# Nanobody binder against a Nitrospirota nucleotidyltransferase domain

The target is a Polymerase beta nucleotidyltransferase domain-containing protein from unclassified Nitrospirota; the sequence may be one domain of it. Nucleotidyltransferases are enzymes that transfer a nucleotide onto an acceptor molecule.

Target sequence: MLRTTRRERIKSLAEDFNLDLIILFRMESKGLSCKKNDIDIAVRCNKKECDTHWDRGLVKAMADIFNNSRIALYQINEADPFLLFEIAYDGVPIYEKTQETYAAFQAWALDKFKKAEATLKQAQAMARL

The binder is a nanobody, a single antibody domain that usually reaches its target through three loops, CDR1, CDR2 and CDR3. Both chains are numbered sequentially, not by an antibody scheme.

Starting nanobody: QVQLQESGGGLVQAGGSLRLSCAASGIIRSNYNMAWYRQTPGKQRERIAIISFVGRAYYVDSVKGRFTISRDDAKNTMYLQMNSLIPEDTAVYYCNLFLIRGDILREFWGRGTQVTVSS

Modelled complex:
């Protein structure tokens, strides 16, 4: 191959790291752990053994593709529902394993957010003096 | 290990303002969401505001537009700015850290601070 597009590099990266979804998103500027000048990338692993500790090689690969060393990675498999909602609300998919992958993620993230509200309401109802 | 310390409560006239603070200390390695609750005697504690760890704020209708939640990551402190106070805002206000993972809620509570709004 004489030339490799960014899209092709992202696809190869996803295959190498067993990712089925890569989403570019933006944290609000006043957020705690989010900084305005970082690239925020959410990833979903398609293997049972997805581990937040494999991220060093993935971060380096992303930094090379984006020509930017200030990458923040977020693994979404077990992420907090408020994070999932933010990713689903404001994210742009840059890789999907299939055409339906992002849409299915959005539906799932909304469901998790609704369940979180129910969980908080249940805890609120049970908090008595 | 996590300890929450509220401050800024007190007596204020209707129409006035107060700013509550909640300082968190201990092991703060997880990205916790933060919330304010309030409770009047004989009633269930109600959540009135959330600020997620990504900085998005959520409010119940009764305080929307009057209260503003914020957080300062450098100090591990959350704030509740309370404006246009009315007697119905009189309650004990509680600071809360929470995280939901796998549908399991983990949370920590402060001891509460009294806010009293007089007519």
């Amino acid at each position: 191959m004489l030339r490799t597009t960014r899209r092709e590099r992202i696809k190869s990266l996803a295959e190498d790291f067993n990712l089925d979804l890569i989403i570019l998103f933006r944290m609000e500027s006043k957020g705690l752990s989010c900084k305005k000048n970082d690239i925020d990338i959410a990833v979903r692993c398609n293997k049972k053994e997805c581990d937040t500790h494999w991220d060093r090689g993935l971060v380096k690969a992303m930094a090379d593709i984006f020509n930017n060393s200030r990458i923040a990675l977020y693994q979404i498999n077990e992420a907090d529902p408020f994070l999932l909602f933010e990713i689903a609300y404001d994210g742009v998919p840059i890789y999907e394993k299939t055409q339906e992958t992002y849409a299915a993620f959005q539906a799932w993230a909304l469901d998790k957010f609704k369940k979180a509200e129910a969980t908080l309401k249940q805890a609120q109802a049970m908090a008595r003096l | 290990q996590v300890q929450l310390q509220e401050s800024g409560g007190g007596l204020v006239q209707a129409g006035g303002s107060l700013r509550l603070s909640c300082a968190a200390s201990g092991i703060i390695r997880s990205n916790y969401n933060m919330a304010w609750y309030r409770q009047t005697p004989g009633k269930q504690r109600e959540r009135i505001a959330i600020i997620s760890f990504v900085g998005r704020a959520y409010y119940v209708d009764s305080v929307k537009g009057r209260f503003t939640i914020s957080r300062d990551d450098a100090k591990n402190t959350m704030y509740l700015q309370m404006n246009s106070l009315i007697p119905e805002d009189t309650a004990v206000y509680y600071c809360n850290l929470f995280l939901i993972r796998g549908d399991i809620l983990r949370e920590f509570w402060g001891r509460g601070t009294q806010v009293t709004v007089s007519s």

Nothing here has been tested at the bench: the structures are computed, and so is every effect on binding.

In the starting model, the nanobody sits against two helical stretches of the target. One carries Pro81, Phe82, Leu83 and Glu86, with Asp80 in the loop just before it. The other carries Lys112, Phe113, Ala116, Thr119, Leu120 and Gln124. The site is therefore mostly greasy, with charged residues around it. Target Phe82 is a shared landing point: the binder's Asn33 (CDR1), Ile50, Ser52 and Tyr58 (CDR2) and Phe98 (CDR3) all touch it. Binder Arg56 (CDR2) forms a salt bridge with target Glu86, and binder Asp103 (CDR3) forms one with target Lys112.

Each mutant below carries one mutation on the incumbent, the best design so far. A mutation is carried forward only when its mutant becomes the new incumbent.

## 1. Asn33Asp

Once the Asn33Asp mutation is considered, binding to the target is expected to fall far below the incumbent, which stays in place. Position 33 is in CDR1. In the incumbent, the binder's Asn33 hydrogen-bonds to target Asp80 and rests on target Phe82. With Asp there, the model cannot settle on a reliable placement for the nanobody. A likely reason is charge: the mutation sets a negative side chain beside the target's own negative Asp80, where a neutral one sat before.

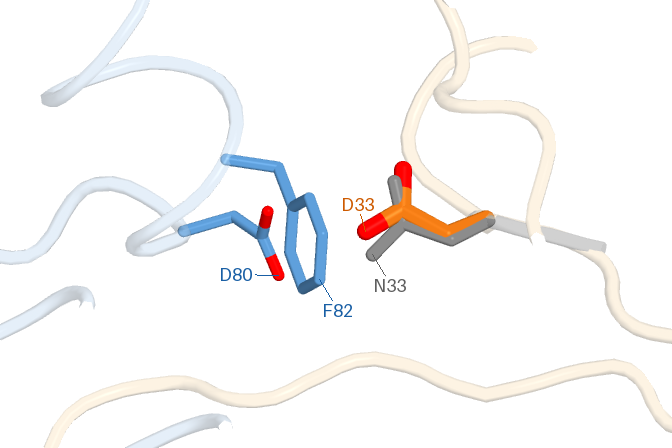
Asn33Asp laid onto the earlier design's pose, with the old side chain in gray, the new one in orange, and target residues Asp80 and Phe82 in blue. In every panel, a dashed line is a polar contact in that particular model; some don't hold up in repeat predictions, and the text doesn't count them.

## 2. Ile50Val

When Ile50Val is introduced into the incumbent, predicted binding declines sharply, and the incumbent is kept. Ile50 opens CDR2 and lies against target Phe82. Valine is also greasy but slightly smaller, and with it the predicted complex loses its definition. The lost bulk may leave target Phe82 less well covered, though such a large drop from so small a trim is more than the single listed contact explains.

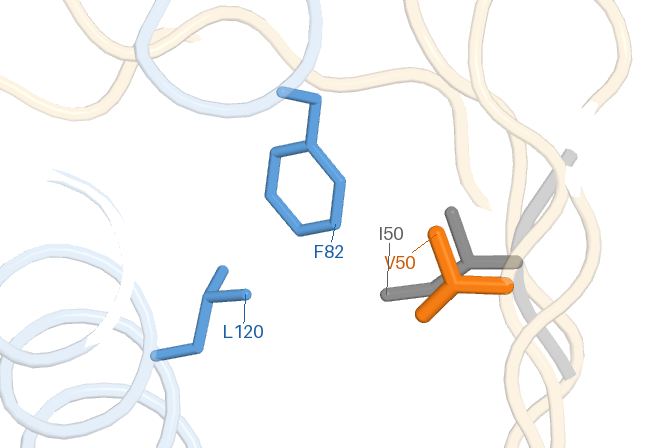
Ile50Val in CDR2, shown with target residues Phe82 and Leu120.

## 3. Glu107Tyr

The Glu107Tyr mutant's engagement with the target likely fades, and by a wide margin in the prediction; the incumbent is unchanged. Glu107 lies late in CDR3 and makes only a marginal contact with target Ala123. The mutation swaps a negative side chain for a large aromatic one, and no trustworthy pose results. With so little contact to lose, the old interface does not explain the result. The added bulk may be hard to accommodate, but that is a guess.

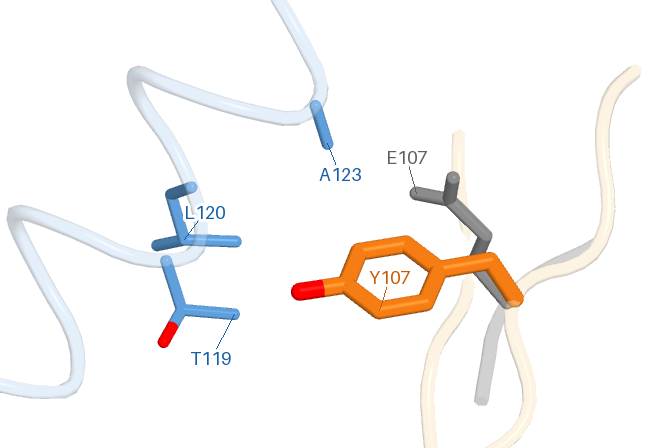
Glu107Tyr laid onto the earlier design's pose, near target residues Thr119, Leu120 and Ala123.

## 4. Ser52Ala

Computed Ser52Ala mutant vs. the incumbent: positive for binding, a plain gain, so Ser52Ala is carried forward in the new incumbent. Position 52 is in CDR2, and both the old serine and the new alanine sit against target Phe82. Alanine lacks serine's polar hydroxyl, which plausibly suits an aromatic neighbor better. Nearby, binder Val54 picks up target Leu83 as binder Phe53 lets go of it, and the side chain of binder Arg101 now hydrogen-bonds to the backbone of target Glu78.

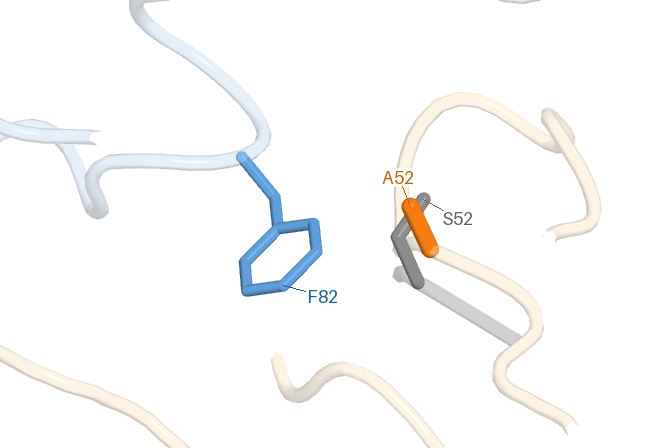
Ser52Ala in CDR2, facing target residue Phe82.

## 5. Ile100Phe

With Ile100Phe in place, the binder is predicted to roughly match the incumbent, which therefore stays. Ile100, in CDR3, touches target Pro81, Ala116, Thr119 and Leu120, and its backbone hydrogen-bonds to target Asp80. Phenylalanine keeps all four packing partners but loses that hydrogen bond. Binder Leu99 also leaves target Asp80, and binder Arg101 loses its bond to the backbone of target Glu78, while the side chain of binder Gln44 gains one to the backbone of target Ala125. Since both residues are greasy, the pocket probably tolerates either.

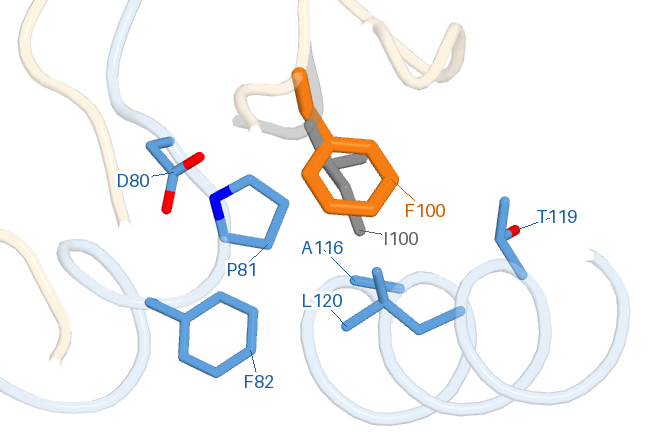
Ile100Phe in CDR3, among target residues Asp80, Pro81, Phe82, Ala116, Thr119 and Leu120.

## 6. Gly55Val

Once the Gly55Val mutation is considered, binding is expected to decrease greatly relative to the incumbent, which remains the reference. Gly55 sits in CDR2 and has no lasting contact with the target, so no interaction is being replaced. With valine, the complex can no longer be modelled with confidence. Glycine has no side chain, and the likeliest problem is that this tight part of the loop has little room or flexibility to spare for one.

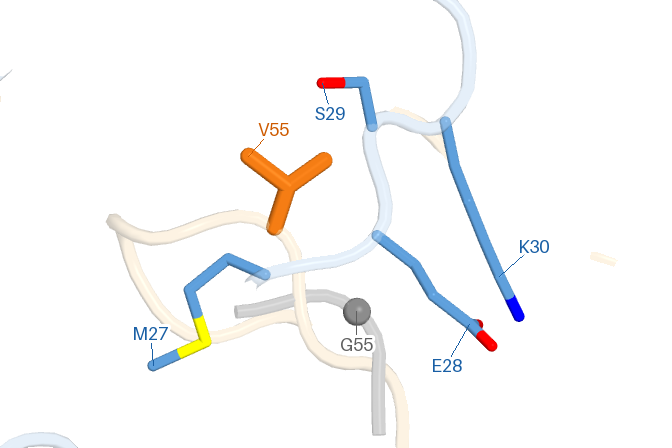
Gly55Val in CDR2, close to target residues Met27, Glu28, Ser29 and Lys30.

## 7. Ile100Arg

When Ile100Arg is introduced into the incumbent, binding is predicted to decline severely, and the mutation is not kept. This is the CDR3 position where phenylalanine holds level. The binder's Ile100 is surrounded by target Pro81, Ala116, Thr119 and Leu120, with its backbone bonded to target Asp80. Arginine leaves the model without a dependable pose. The probable reason is polarity: a charged side chain is a poor match for a largely greasy pocket.

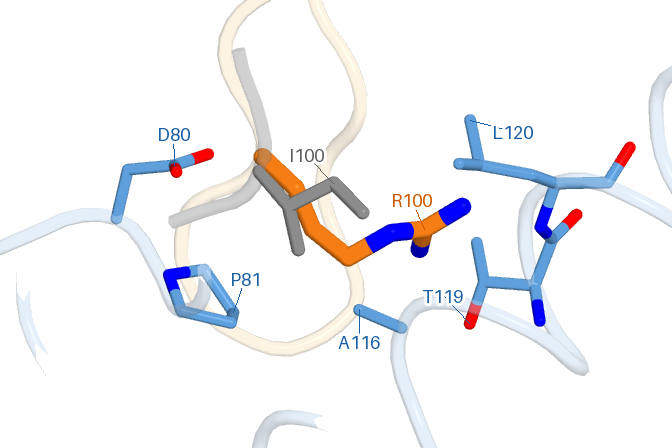
Ile100Arg laid onto the earlier design's pose, with target residues Asp80, Pro81, Ala116, Thr119 and Leu120.

## 8. Gly55Met

The Gly55Met mutant's engagement with the target likely weakens a great deal, and the incumbent stands. Here the complex can still be modelled, but the long methionine makes only fleeting contact with target Gly31. Elsewhere, binder Arg101 now packs against target Glu78, while the backbone hydrogen bond from binder Ile100 to target Asp80 disappears. The new side chain seems to take up space without earning much contact, which fits the result for valine here.

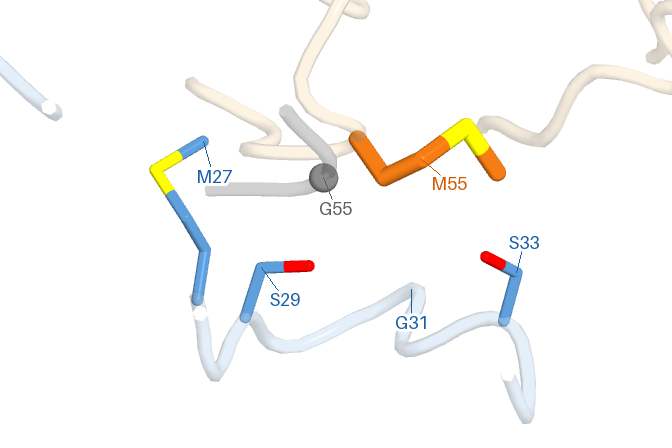
Gly55Met in CDR2, with target residues Met27, Ser29, Gly31 and Ser33.

## 9. Phe98Leu

Computed Phe98Leu mutant vs. the incumbent: strongly negative for binding, so Phe98 is retained. Phe98 belongs to CDR3 and bridges target Phe82 and Leu120, one from each helical stretch. Leucine is greasy too, yet the model finds no convincing arrangement with it. Leucine lacks the flat aromatic ring, and that ring is probably what this spot between the two target residues needs.

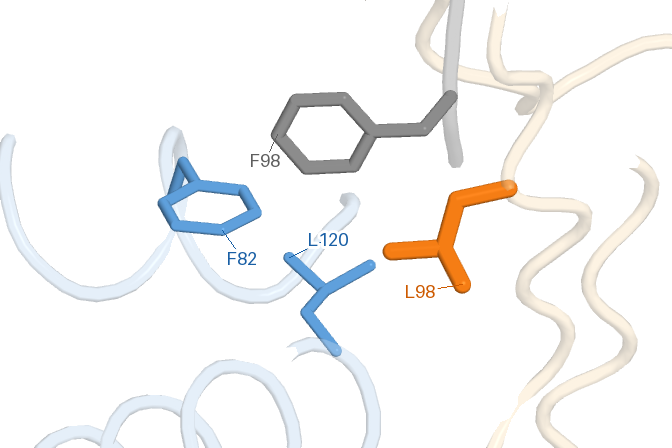
Phe98Leu in CDR3, with target residues Phe82 and Leu120.

## 10. Val54Ala

With Val54Ala in place, the binder is predicted to outperform the incumbent, and the mutation joins Ser52Ala in the new one. Val54, in CDR2, packs against target Met27, Leu83 and Glu86. Alanine gives up Leu83 but keeps the other two and adds a backbone-to-backbone hydrogen bond with target Glu28. Binder Arg56 now packs on target Glu86, and the side chain of binder Gln44 bonds to the backbone of target Gln124, while binder Tyr37 leaves that residue. The smaller side chain may let the loop sit closer to the target.

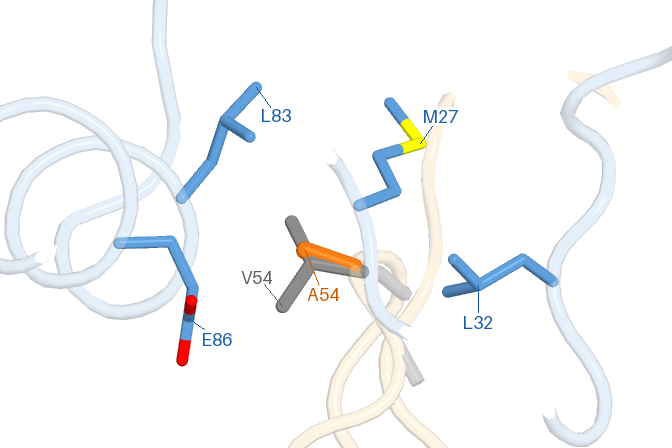
Val54Ala in CDR2, near target residues Met27, Leu32, Leu83 and Glu86.

## 11. Tyr58Pro

Once the Tyr58Pro mutation is considered, binding is expected to drop far below the incumbent, which is unchanged. Tyr58 lies at the far end of CDR2 and packs on target Phe82 and Phe113. Proline offers neither an aromatic ring nor comparable reach, and the predicted placement falls apart. Losing the aromatic surface is a plausible cause; proline's rigidity may add to it, and this mutant cannot separate the two.

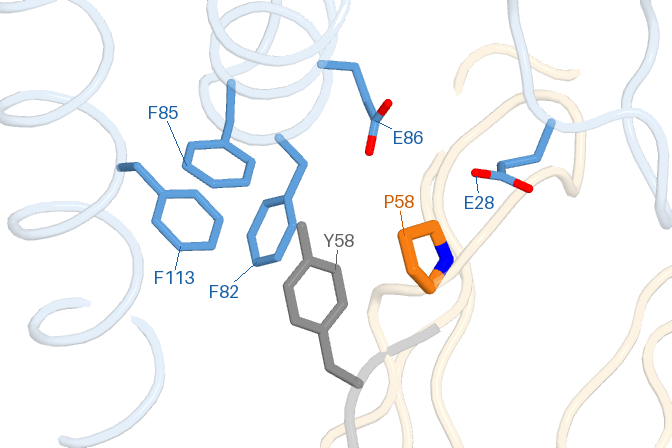
Tyr58Pro laid onto the earlier design's pose, with target residues Glu28, Phe82, Phe85, Glu86 and Phe113.

## 12. Arg101Met

When Arg101Met is introduced into the incumbent, predicted binding holds about steady, so the incumbent is kept. The side chain of Arg101, in CDR3, hydrogen-bonds to the backbone of target Glu78; methionine merely grazes that residue. Binder Gln44 also loses its bond to the backbone of target Gln124, and binder Ile100 loses its contact with target Thr119. That these losses cost so little suggests that the arginine's bond is a minor contributor.

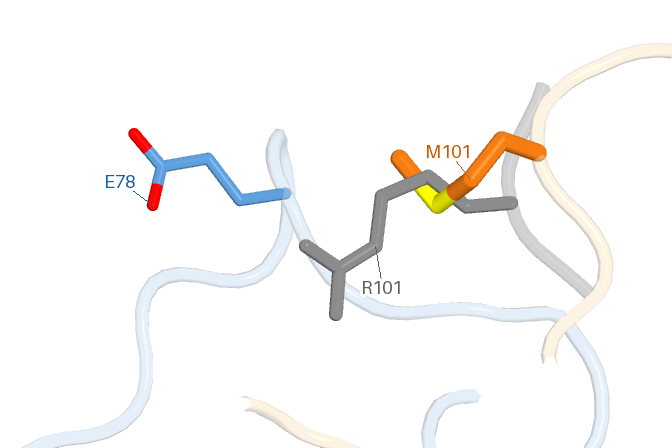
Arg101Met in CDR3, beside target residue Glu78.

## 13. Leu99Phe

The Leu99Phe mutant's engagement with the target likely intensifies, a plain predicted gain, and the new incumbent now carries Ser52Ala, Val54Ala and Leu99Phe. Leu99, in CDR3, packs on target Asp80, whereas phenylalanine scarcely meets it. Binder Asn31 gains a contact with target Leu83, but binder Gln44 loses its bond to the backbone of target Gln124 and binder Ile100 loses target Leu120. On balance, these contacts do not account for the improvement.

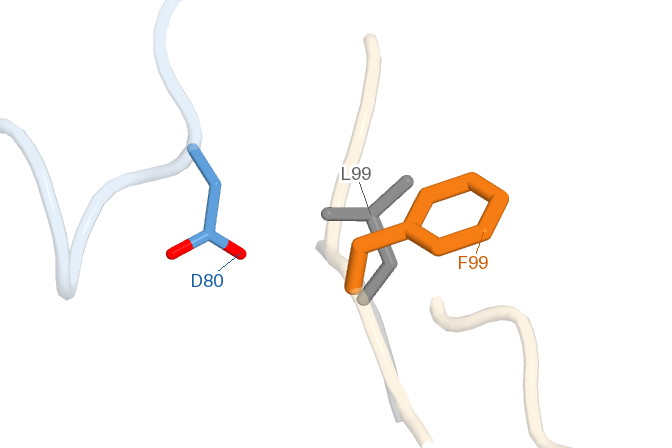
Leu99Phe in CDR3, near target residue Asp80.

## 14. Arg56Tyr

Computed Arg56Tyr mutant vs. the incumbent: heavily negative for binding, so Arg56 stays. In the incumbent, this CDR2 arginine forms a salt bridge with target Asp90, packs on target Phe85 and Glu86, and bonds to Glu86 through its backbone. Tyrosine keeps the backbone bond and the Glu86 packing and adds target Tyr89, but it has no positive charge to pair with Asp90. That lost charge is the likeliest reason. Binder Phe53 also loses its backbone bond to target Glu86 and its contact with target Leu83, and binder Ala54 trades target Glu86 for Tyr74.

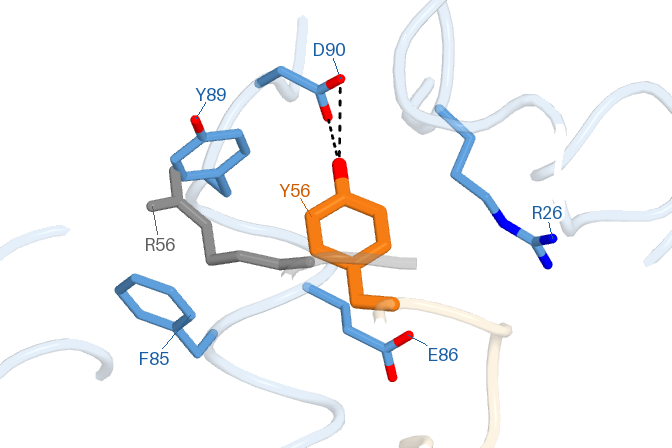
Arg56Tyr in CDR2, with target residues Arg26, Phe85, Glu86, Tyr89 and Asp90.

## 15. Gly55Pro

With Gly55Pro in place, the binder is predicted to underperform the incumbent badly, and glycine is kept. In the current incumbent, the backbone of Gly55 hydrogen-bonds to target Glu86. Proline loses that bond but packs on target Met27, Glu28 and Lys30. Meanwhile binder Phe53 loses its own backbone bond to target Glu86, and binder Ala52 its contact there. Proline is rigid where glycine is flexible, so the loop probably cannot keep its shape; the extra packing does not compensate.

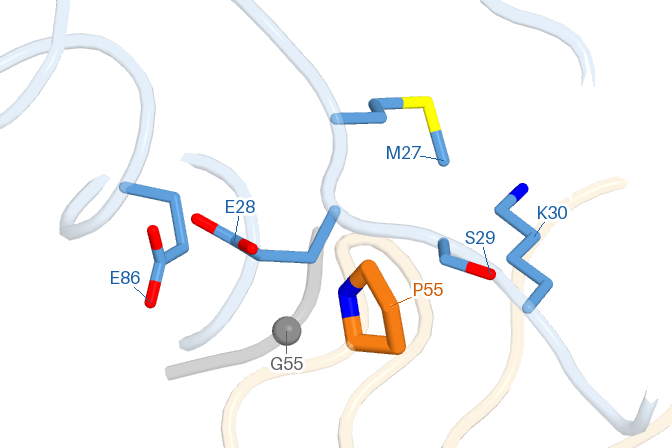
Gly55Pro in CDR2, with target residues Met27, Glu28, Ser29, Lys30 and Glu86.

## 16. Phe98Pro

Once the Phe98Pro mutation is considered, binding is expected to decrease very substantially relative to the incumbent, which is retained. Phe98 still spans target Phe82 and Leu120 from CDR3. Proline is smaller and not aromatic, and the model again fails to produce a pose worth trusting. As with leucine at this position, the missing aromatic ring is a sufficient, though unproven, explanation.

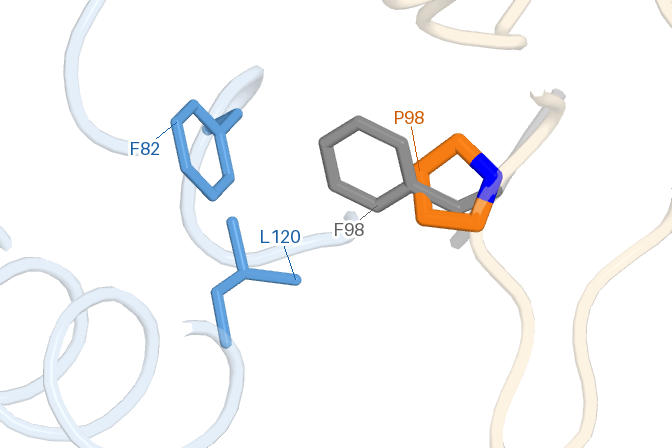
Phe98Pro laid onto the earlier design's pose, with target residues Phe82 and Leu120.

## 17. Asn33His

When Asn33His is introduced into the incumbent, predicted binding declines by a large margin, and Asn33 remains. Histidine in CDR1 keeps the hydrogen bond to target Asp80 and the packing on target Phe82, and it even adds packing on Asp80. Binder Tyr37 also regains target Gln124. The contacts therefore give no reason for the drop. Histidine is bulkier than asparagine, so a tight fit is possible, but the model does not show it directly.

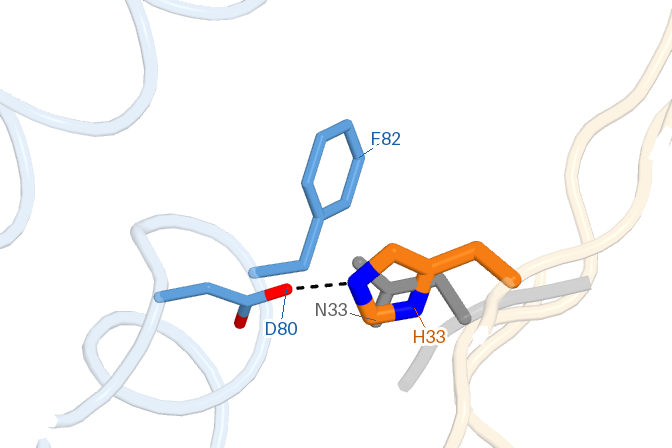
Asn33His in CDR1, with target residues Asp80 and Phe82.

## The final design

The last incumbent is the best design overall. It differs from the start by Ser52Ala, Val54Ala and Leu99Phe, and is predicted to bind far better than the starting nanobody, in a pose the model holds with confidence.

Final nanobody: QVQLQESGGGLVQAGGSLRLSCAASGIIRSNYNMAWYRQTPGKQRERIAIIAFAGRAYYVDSVKGRFTISRDDAKNTMYLQMNSLIPEDTAVYYCNLFFIRGDILREFWGRGTQVTVSS

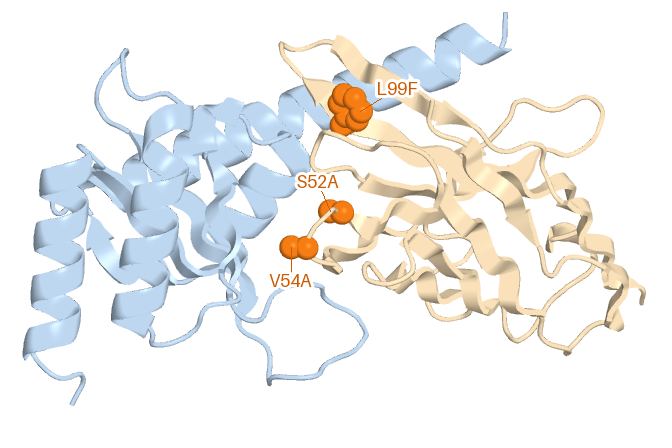
The whole final complex, with the target in pale blue, the binder in pale orange, and the side chains that differ from the start as orange spheres.

## What this target wants from a binder

The predictions favor a greasy, partly aromatic center built around target Phe82. Binder position 98 appears to need phenylalanine, since neither leucine nor proline replaces it. Position 58 favors tyrosine over proline, the only alternative tried. Position 50 favors isoleucine, and even valine is predicted to cost a lot. Position 100 should stay greasy: isoleucine and phenylalanine come out level, while arginine fares far worse.

CDR2 favors small residues close to the target. Alanine is predicted to beat serine at 52 and valine at 54, and glycine at 55 outdoes valine, methionine and proline. In the final model, the backbones of binder residues 53 to 56 all hydrogen-bond to target Glu86, which may be why this loop tolerates so little bulk or stiffness.

Charge matters at the edges. Position 56 favors a positive side chain facing target Glu86 and Asp90. Position 33 favors neutral asparagine beside target Asp80; aspartate and histidine both do far worse, though only the first has an obvious reason.

Elsewhere, the lessons are weaker. Phenylalanine is favored at 99 without a clear explanation from its contacts, position 101 accepts arginine or methionine, and tyrosine at 107 is best avoided. In short, the predictions favor keeping the aromatic anchors, a slim CDR2 and the positive charge at 56, while avoiding charge in the greasy pocket and negative charge near target Asp80.